Interviewer: The target is a C40 family peptidase from Vibrionaceae, possibly a single domain of it: MISFAKQYLGTRYVWGGITPKGFDCSGFIQYVYKHFDIYIPRTTASYTQLFDKSIPLKKAKVGDLIIFTGTNLKIRKPGHAGIITEVKPGILKFIHSSSSKKHFGVTETSYYQSGYPKRFLTVIQMPNPSKREP

The starting design is a 91-residue minibinder: SLFMRRLRRKILRKLRRRIREVEALGIESEDEFIAHLNDIRADLEIESVRSVRRSLGAPMQEALKAVMPIMDEVREELVEALERWRRRMAQ

This is the structural model for those sequences.
């Protein structure tokens, strides 16, 4: 799954985008998981309303969803998300489609070296794709 | 199915009403306009998924798969609404 997601590094951000012609945040995540027959909500705000498998950051695994506020830190609602790509002591990386000018489009971000810790809300535990039958 | 066709019709009717309401606000900031569109999309998705789960007893994965075509149509209309707004802002 992670190697598939990384094929789209550099794909531009397009609001409402759901294909490799341009992705928004949740459109990218949905596209990646749909390739593995896992269905997620279309809207980032729906993740915490519809999924009930929130876990603390210290229990996060590769392939789980990391959920953030939007850019207004006073509003503690889901506004952005990514797929966790690496978890080691002191290291967490995630791949996401960002609308930011600095990292426009699908990029991989080093969580602890970014502004994202201030925006952290939760992690959503995701099904392991390797358990799916052919 | 008849249930899914009725749900689609209901959701699209609500979508069009919500879009008209947001367009009537006279919003001049693209970020603010998009924030309203995101709220519409989230509200309608939550309603759609919960309706399928409650009425059909569907597991979450089946409900998400079933509403995807409705959410695709919602996306198309929201993208069109944003394009209309952008044209209005350009003159």
């Amino acid at each position: 799954m992670i190697s598939f997601a990384k094929q789209y590094l550099g794909t531009r951000y397009v609001w409402g985008g759901i294909t490799p012609k341009g992705f928004d945040c949740s459109g990218f995540i949905q596209y990646v998981y749909k390739h593995f027959d896992i269905y997620i909500p279309r809207t980032t705000a729906s993740y915490t309303q519809l999924f009930d498998k929130s876990i603390p950051l210290k229990k996060a695994k590769v392939g789980d969803l990391i959920i953030f506020t939007g850019t207004n830190l006073k509003i503690r609602k889901p506004g952005h998300a990514g797929i966790i790509t690496e978890v080691k002591p002191g290291i967490l990386k995630f791949i996401h489609s960002s609308s930011s000018k600095k990292h426009f489009g699908v990029t991989e971000t080093s969580y602890y070296q970014s502004g994202y810790p201030k925006r952290f809300l939760t992690v959503i535990q995701m099904p392991n794709p390797s358990k799916r039958e052919p | 199915s008849l249930f899914m066709r009725r749900l689609r019709r209901k959701i699209l009717r609500k979508l069009r009403r919500r879009i008209r309401e947001v367009e009537a606000l006279g919003i001049e900031s693209e970020d603010e306009f998009i924030a309203h569109l995101n709220d519409i999309r989230a509200d309608l998705e939550i309603e759609s998924v919960r309706s399928v789960r409650r009425s059909l007893g569907a597991p979450m994965q089946e409900a998400l798969k079933a509403v995807m075509p409705i959410m695709d149509e919602v996306r198309e209309e929201l993208v069109e609404a944003l394009e209309r707004w952008r044209r209005r802002m350009a003159q």

Where do they meet?

Designer: The binder's second and third helices lie across a site made largely of loops. It includes the target's Trp15, the stretch from Tyr39 to Thr43, and a helical patch with Ser46, Gln49 and Leu50. Every structure and outcome here is computed, not measured. Each round is compared with the reference, the best design so far.

Interviewer: Would I34L/M71Y be a step backward for this binder?

Designer: Yes, predicted binding worsens sharply. In helix 2, Leu34 rests against the target's Trp15 as Ile34 does. In helix 3, Met71 only grazes the target's Arg42, whereas Tyr71 packs against it, and the binder's Arg41 loses its packing there. The ring may crowd that spot, but either mutation could be responsible.

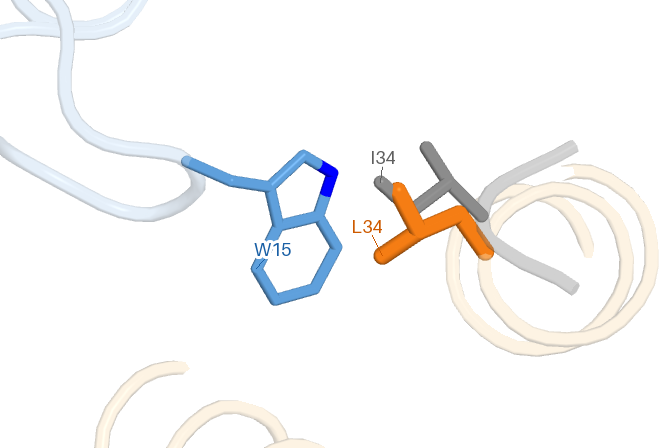
I34L beside the target's Trp15, with the old side chain gray, the new one orange and target residues blue. The close-ups each come from a single predicted structure, whose polar contacts are dashed; the discussion ignores those that don't recur across predictions.

Interviewer: Would you expect N38S to destabilise the complex?

Designer: No, its stability likely stays about the same. Serine keeps the hydrogen bond that Asn38 makes from helix 2 to the target's Trp15, and the binder's Arg41 now leans on that ring too. A smaller polar group seems sufficient, but the reference stays.

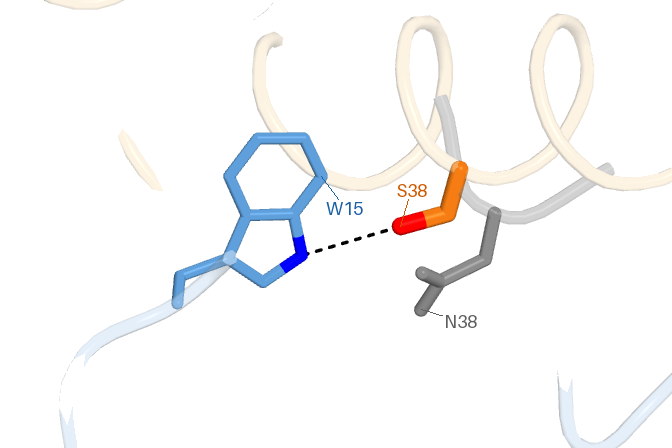
N38S with the target's Trp15.

Interviewer: Will the target be bound less tightly after I46T/Q61V?

Designer: Yes, far less tightly by prediction, and the binder has no reliable placement. In the reference, Ile46 in helix 2 covers the target's Ser46, Gln49 and Leu50, while Gln61 in helix 3 packs against the target's Tyr39 and hydrogen-bonds to its backbone. Threonine offers less nonpolar surface and valine's side chain cannot form that bond, so both could contribute.

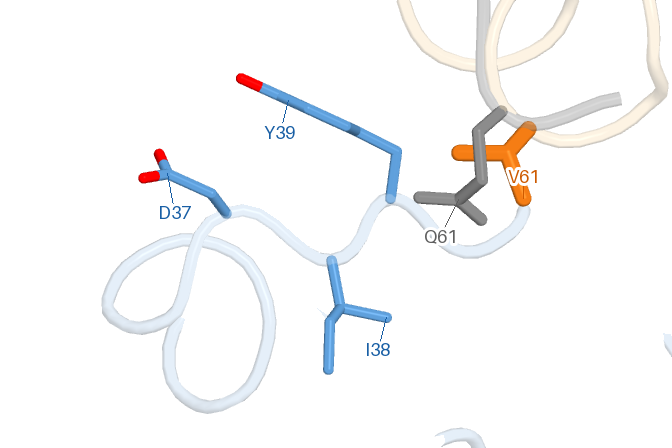
Q61V laid onto the reference pose, near the target's Asp37, Ile38 and Tyr39.

Interviewer: Is E45D an upgrade?

Designer: Yes, a predicted upgrade, and it becomes the reference. From helix 2, both acids hydrogen-bond to the backbone of the target's Arg42 and Thr43 and to the Thr43 side chain. Aspartate gives up the target's Pro41 and Ser46 but adds packing on Thr43. The binder's Asn38 also gains packing on the target's Trp15, and its Arg41 trades packing on Arg42 for Trp15. I infer that the shorter acid holds this loop at a better distance.

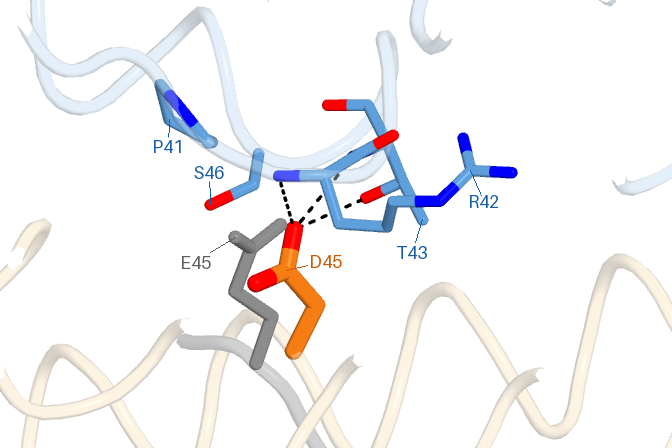
E45D among the target's Pro41, Arg42, Thr43 and Ser46.

Interviewer: Does Q61E/D72N set the binder back?

Designer: Yes, badly, in the prediction, with no dependable pose. Glutamate lacks the amide hydrogen that Gln61 can donate to the target's Tyr39 backbone, and it brings negative charge near the target's Asp37. Asp72, also in helix 3, only brushes the target's Ile18. I suspect position 61, though the mutations aren't separated.

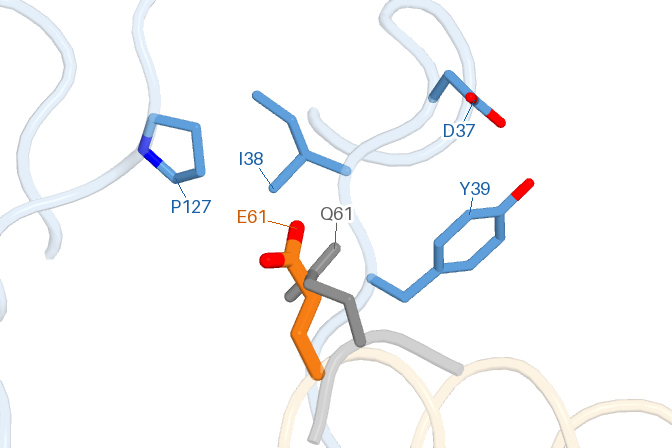
Q61E laid onto the reference pose, with the target's Asp37, Ile38, Tyr39 and Pro127.

Interviewer: Would you expect D45Y to make the complex less stable?

Designer: Yes, it is likely much less stable. Tyrosine packs against the target's Pro41, Arg42, Ser46 and Leu50, but all of aspartate's hydrogen bonds to the loop disappear. The binder's Val49 and Met60 also leave the target's Gln49. New packing apparently cannot replace a compact polar anchor.

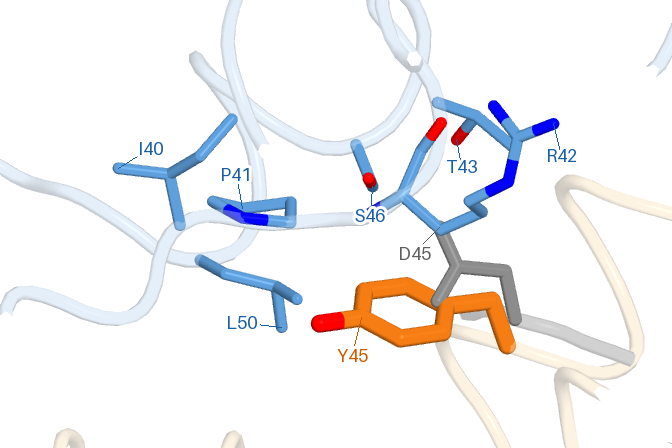
D45Y with the target's Ile40, Pro41, Arg42, Thr43, Ser46 and Leu50.

Interviewer: Does I46V/K65Y loosen the hold on the target?

Designer: Yes, the expected hold is far weaker. Val46 still touches the target's Ser46, and Tyr65 in helix 3 lies against the target's Tyr39 as Lys65 does, so the contacts don't explain it. Losing a positive charge near the target's Asp37 is one possibility, and thinner packing at the binder's position 46 is another.

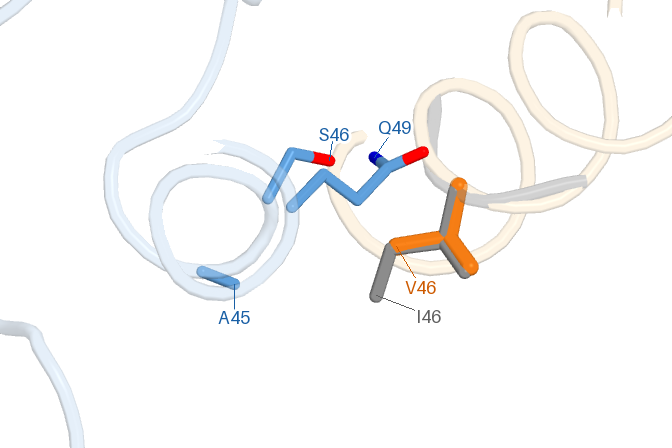
I46V beside the target's Ala45, Ser46 and Gln49.

Interviewer: Is L64E/K65R an upgrade?

Designer: No, a severe predicted downgrade, with the binder's position left uncertain. Leu64 in helix 3 normally nestles against the target's Tyr39, Ile40 and Pro41, and burying a carboxylate on such a nonpolar surface is usually costly. Arginine keeps the charge of Lys65 and looks milder, though this round alone can't divide the blame.

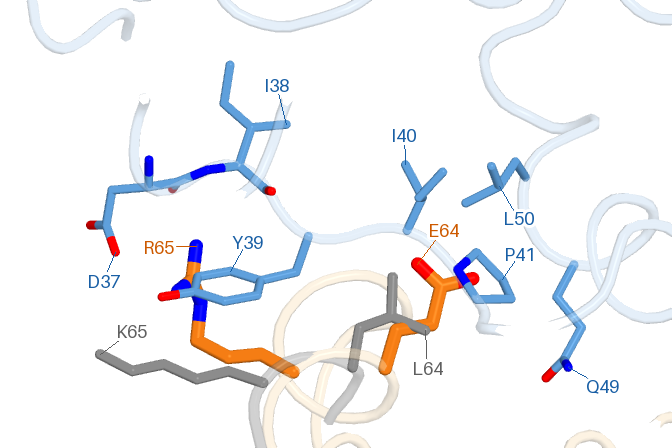
L64E/K65R laid onto the reference pose, with the target's Asp37 through Pro41, Gln49 and Leu50.

Interviewer: Would M60F/K65Y be a step backward?

Designer: Yes, a long one, as modelled. In helix 3, Phe60 keeps methionine's contact with the target's Gln49 and adds Leu50, while the binder's Val49 loses Gln49. Tyr65 still meets the target's Tyr39. Both variants carrying K65Y fare poorly, which casts suspicion on it, but each has a second mutation.

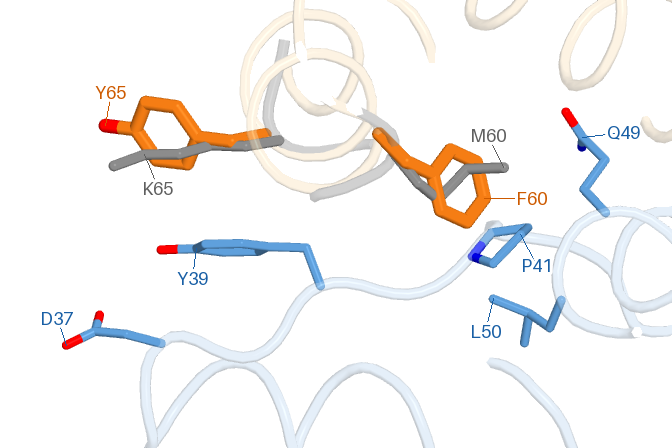
M60F/K65Y with the target's Asp37, Tyr39, Pro41, Gln49 and Leu50.

Interviewer: Should we expect K65I/M68T to destabilise the complex?

Designer: Yes, it is likely destabilised a great deal. Met68 reaches from helix 3 to the target's Gln30, Lys34 and Tyr39, while the short threonine makes no lasting contact. Ile65 keeps the packing on Tyr39 but drops the charge. Lost reach and lost charge are both plausible causes.

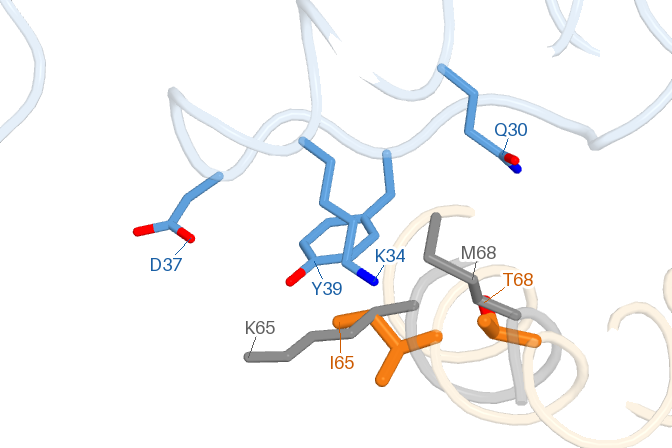
K65I/M68T near the target's Gln30, Lys34, Asp37 and Tyr39.

Interviewer: Will the target be bound less tightly with K65R alone?

Designer: No, about equally tightly by prediction, so the reference keeps lysine. Arginine is also long and positive, and it lies against the target's Tyr39 too. That points to L64E as the damaging half of the earlier pair.

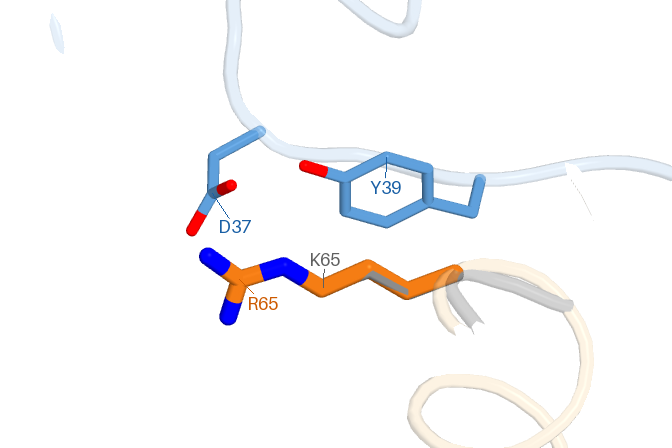
K65R beside the target's Asp37 and Tyr39.

Interviewer: Does V49T count as an upgrade?

Designer: No, it is a predicted downgrade. Threonine has much the same shape as Val49 in helix 2 and still touches the target's Gln49, but the binder's Asp45 loses its packing on the target's Thr43. Swapping a methyl for a hydroxyl may unsettle the neighbouring anchor without earning a hydrogen bond to the target.

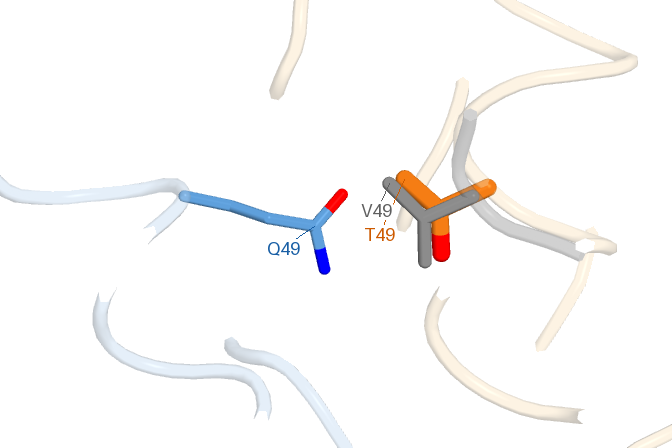
V49T against the target's Gln49.

Interviewer: Would L15V/N38S take the binder backward?

Designer: No, it is a predicted step forward and becomes the reference. The binder's position 15, in helix 1, has no consistent target contact with either residue. Ser38 keeps the hydrogen bond to the target's Trp15 but loses asparagine's packing, so the contacts don't account for the gain. N38S alone is about neutral on the starting design, but that design has Glu45, so neither mutation can take the credit here.

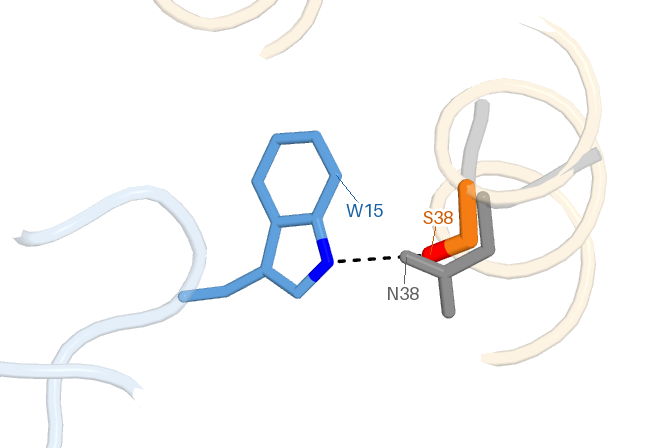
N38S next to the target's Trp15.

Interviewer: Would you expect L37V/L64E to destabilise the complex?

Designer: Yes, likely severely, and no trustworthy pose emerges. In the reference, Leu37 in helix 2 packs against the target's Trp15, and valine has less reach. L64E again puts charge where leucine meets the target's Tyr39, Ile40 and Pro41, which may be enough by itself.

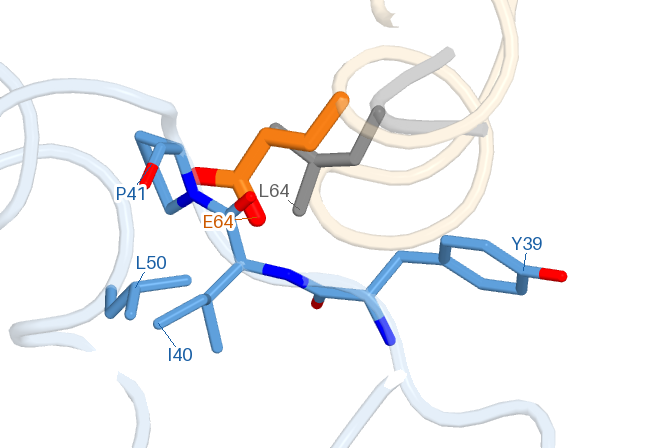
L64E laid onto the reference pose, with the target's Tyr39, Ile40, Pro41 and Leu50.

Interviewer: Will the target be held less tightly after D45E?

Designer: Yes, far less tightly, according to the prediction. Glutamate keeps the hydrogen bonds to the target's loop and regains Pro41 and Ser46. However, the binder's Ser38 loses its bond to the target's Trp15, and its Val49 and Met60 shift from the target's Gln49 to Leu50. One extra methylene seems to change how the whole binder sits.

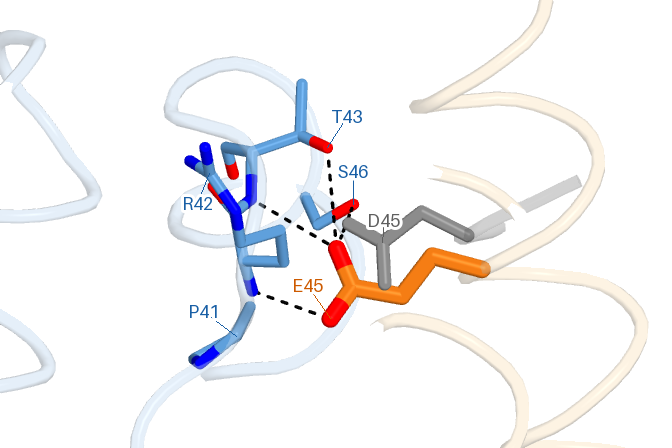
D45E with the target's Pro41, Arg42, Thr43 and Ser46.

Interviewer: Is A42M an upgrade?

Designer: No, a downgrade in the modelling. The binder's Ala42, in helix 2, only skims the target's Thr43 and Ala45. Methionine packs against Ala45, but the binder's Ile46 comes away from the target's Ser46. The added bulk may prop the surfaces apart.

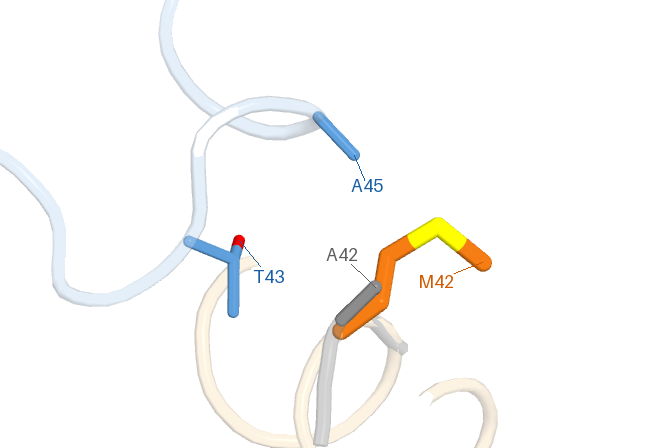
A42M near the target's Thr43 and Ala45.

Interviewer: Would L64Y be a step backward?

Designer: No, the prediction is more like standing still, and leucine stays. Tyrosine keeps the packing on the target's Tyr39, Ile40 and Pro41, adds Leu50 and hydrogen-bonds to Gln49. Meanwhile the binder's Val49 loses Gln49, and its Leu82 loses the target's Trp15. Gains and losses may cancel. Unlike glutamate, an uncharged ring seems to suit this surface.

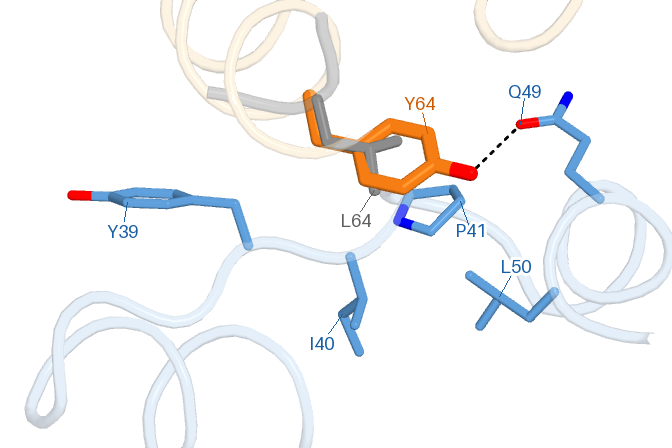
L64Y with the target's Tyr39, Ile40, Pro41, Gln49 and Leu50.

Interviewer: Would you expect M71S to leave the complex less stable?

Designer: Yes, likely far less stable. In the current reference, Met71 packs against the target's Arg42. Serine hardly reaches it, and the binder's Asp45 loses its hydrogen bond to the backbone of the target's Thr43. Methionine may help hold the loop where the aspartate can engage it.

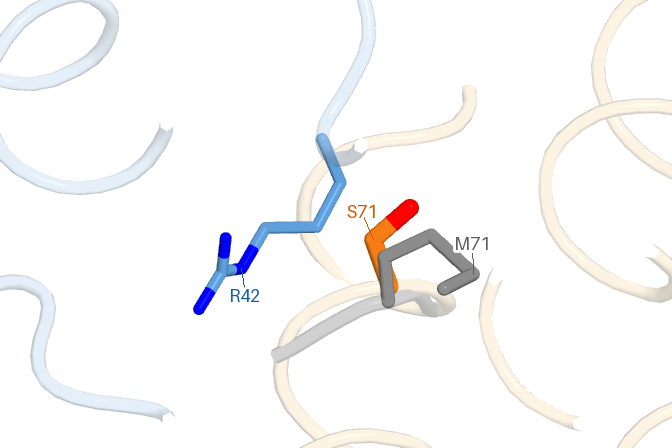
M71S beside the target's Arg42.

Interviewer: Will the target be bound less tightly after L37Q/A42M?

Designer: Yes, predicted binding is much weaker. Gln37 still touches the target's Trp15, Met42 again meets the target's Ala45, and the binder's Asp45 loses its packing on Thr43. A42M alone costs less, which suggests that a polar amide against the tryptophan adds to the damage.

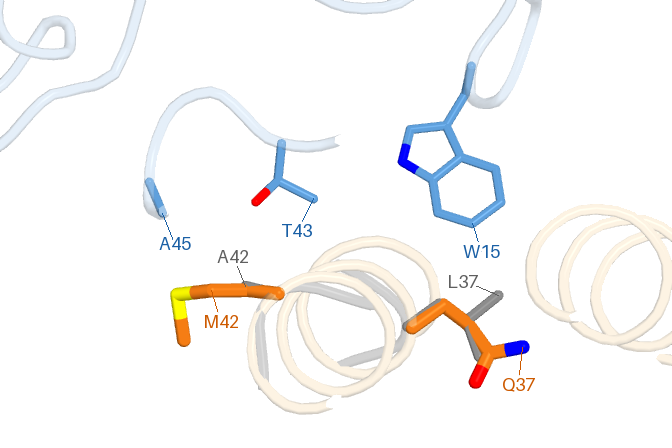
L37Q/A42M with the target's Trp15, Thr43 and Ala45.

Interviewer: Which design comes out best overall?

Designer: The one carrying L15V/N38S/E45D, which is predicted to bind far better than the start, with a confidently modelled interface: SLFMRRLRRKILRKVRRRIREVEALGIESEDEFIAHLSDIRADLDIESVRSVRRSLGAPMQEALKAVMPIMDEVREELVEALERWRRRMAQ

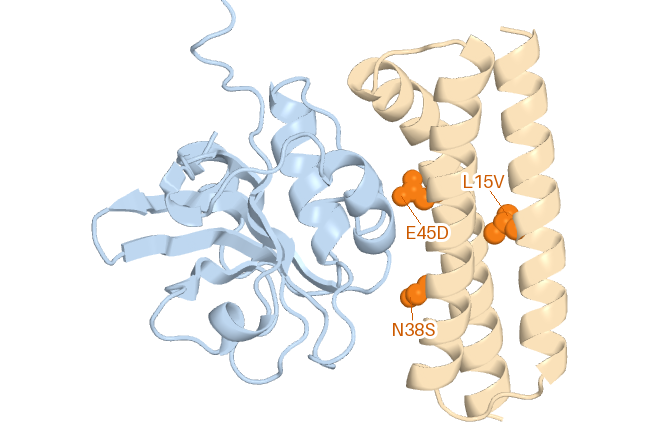
The whole final complex, with the target pale blue, the binder pale orange and side chains that differ from the start as orange spheres.

Interviewer: So what does this target want from a binder?

Designer: Most clearly, the predictions favor aspartate at the binder's position 45, hydrogen-bonded to the target's Arg42 and Thr43. Around it, they favor Met71 against that arginine, a small Ala42 and a nonpolar Val49. The best design surrounds the target's Trp15 with nonpolar Ile34, Leu37, Leu78 and Leu82, plus a hydrogen bond from Ser38, while its Arg41 forms a salt bridge with the target's Asp24.

At the target's Tyr39, the predictions favor leucine or tyrosine at binder position 64 and lysine or arginine at 65, where the final lysine pairs with the target's Asp37. Keeping the binder's Gln61 for its backbone hydrogen bond, Met68 for reach and Ile46 for packing also looks sensible, though that evidence comes only from paired mutations.

They weigh against an acid at 64, a longer or aromatic side chain at 45, bulk at 42, and polar replacements for Leu37, Val49 or Met71. A mutation that gains contacts locally can still fare worse when it disturbs them elsewhere.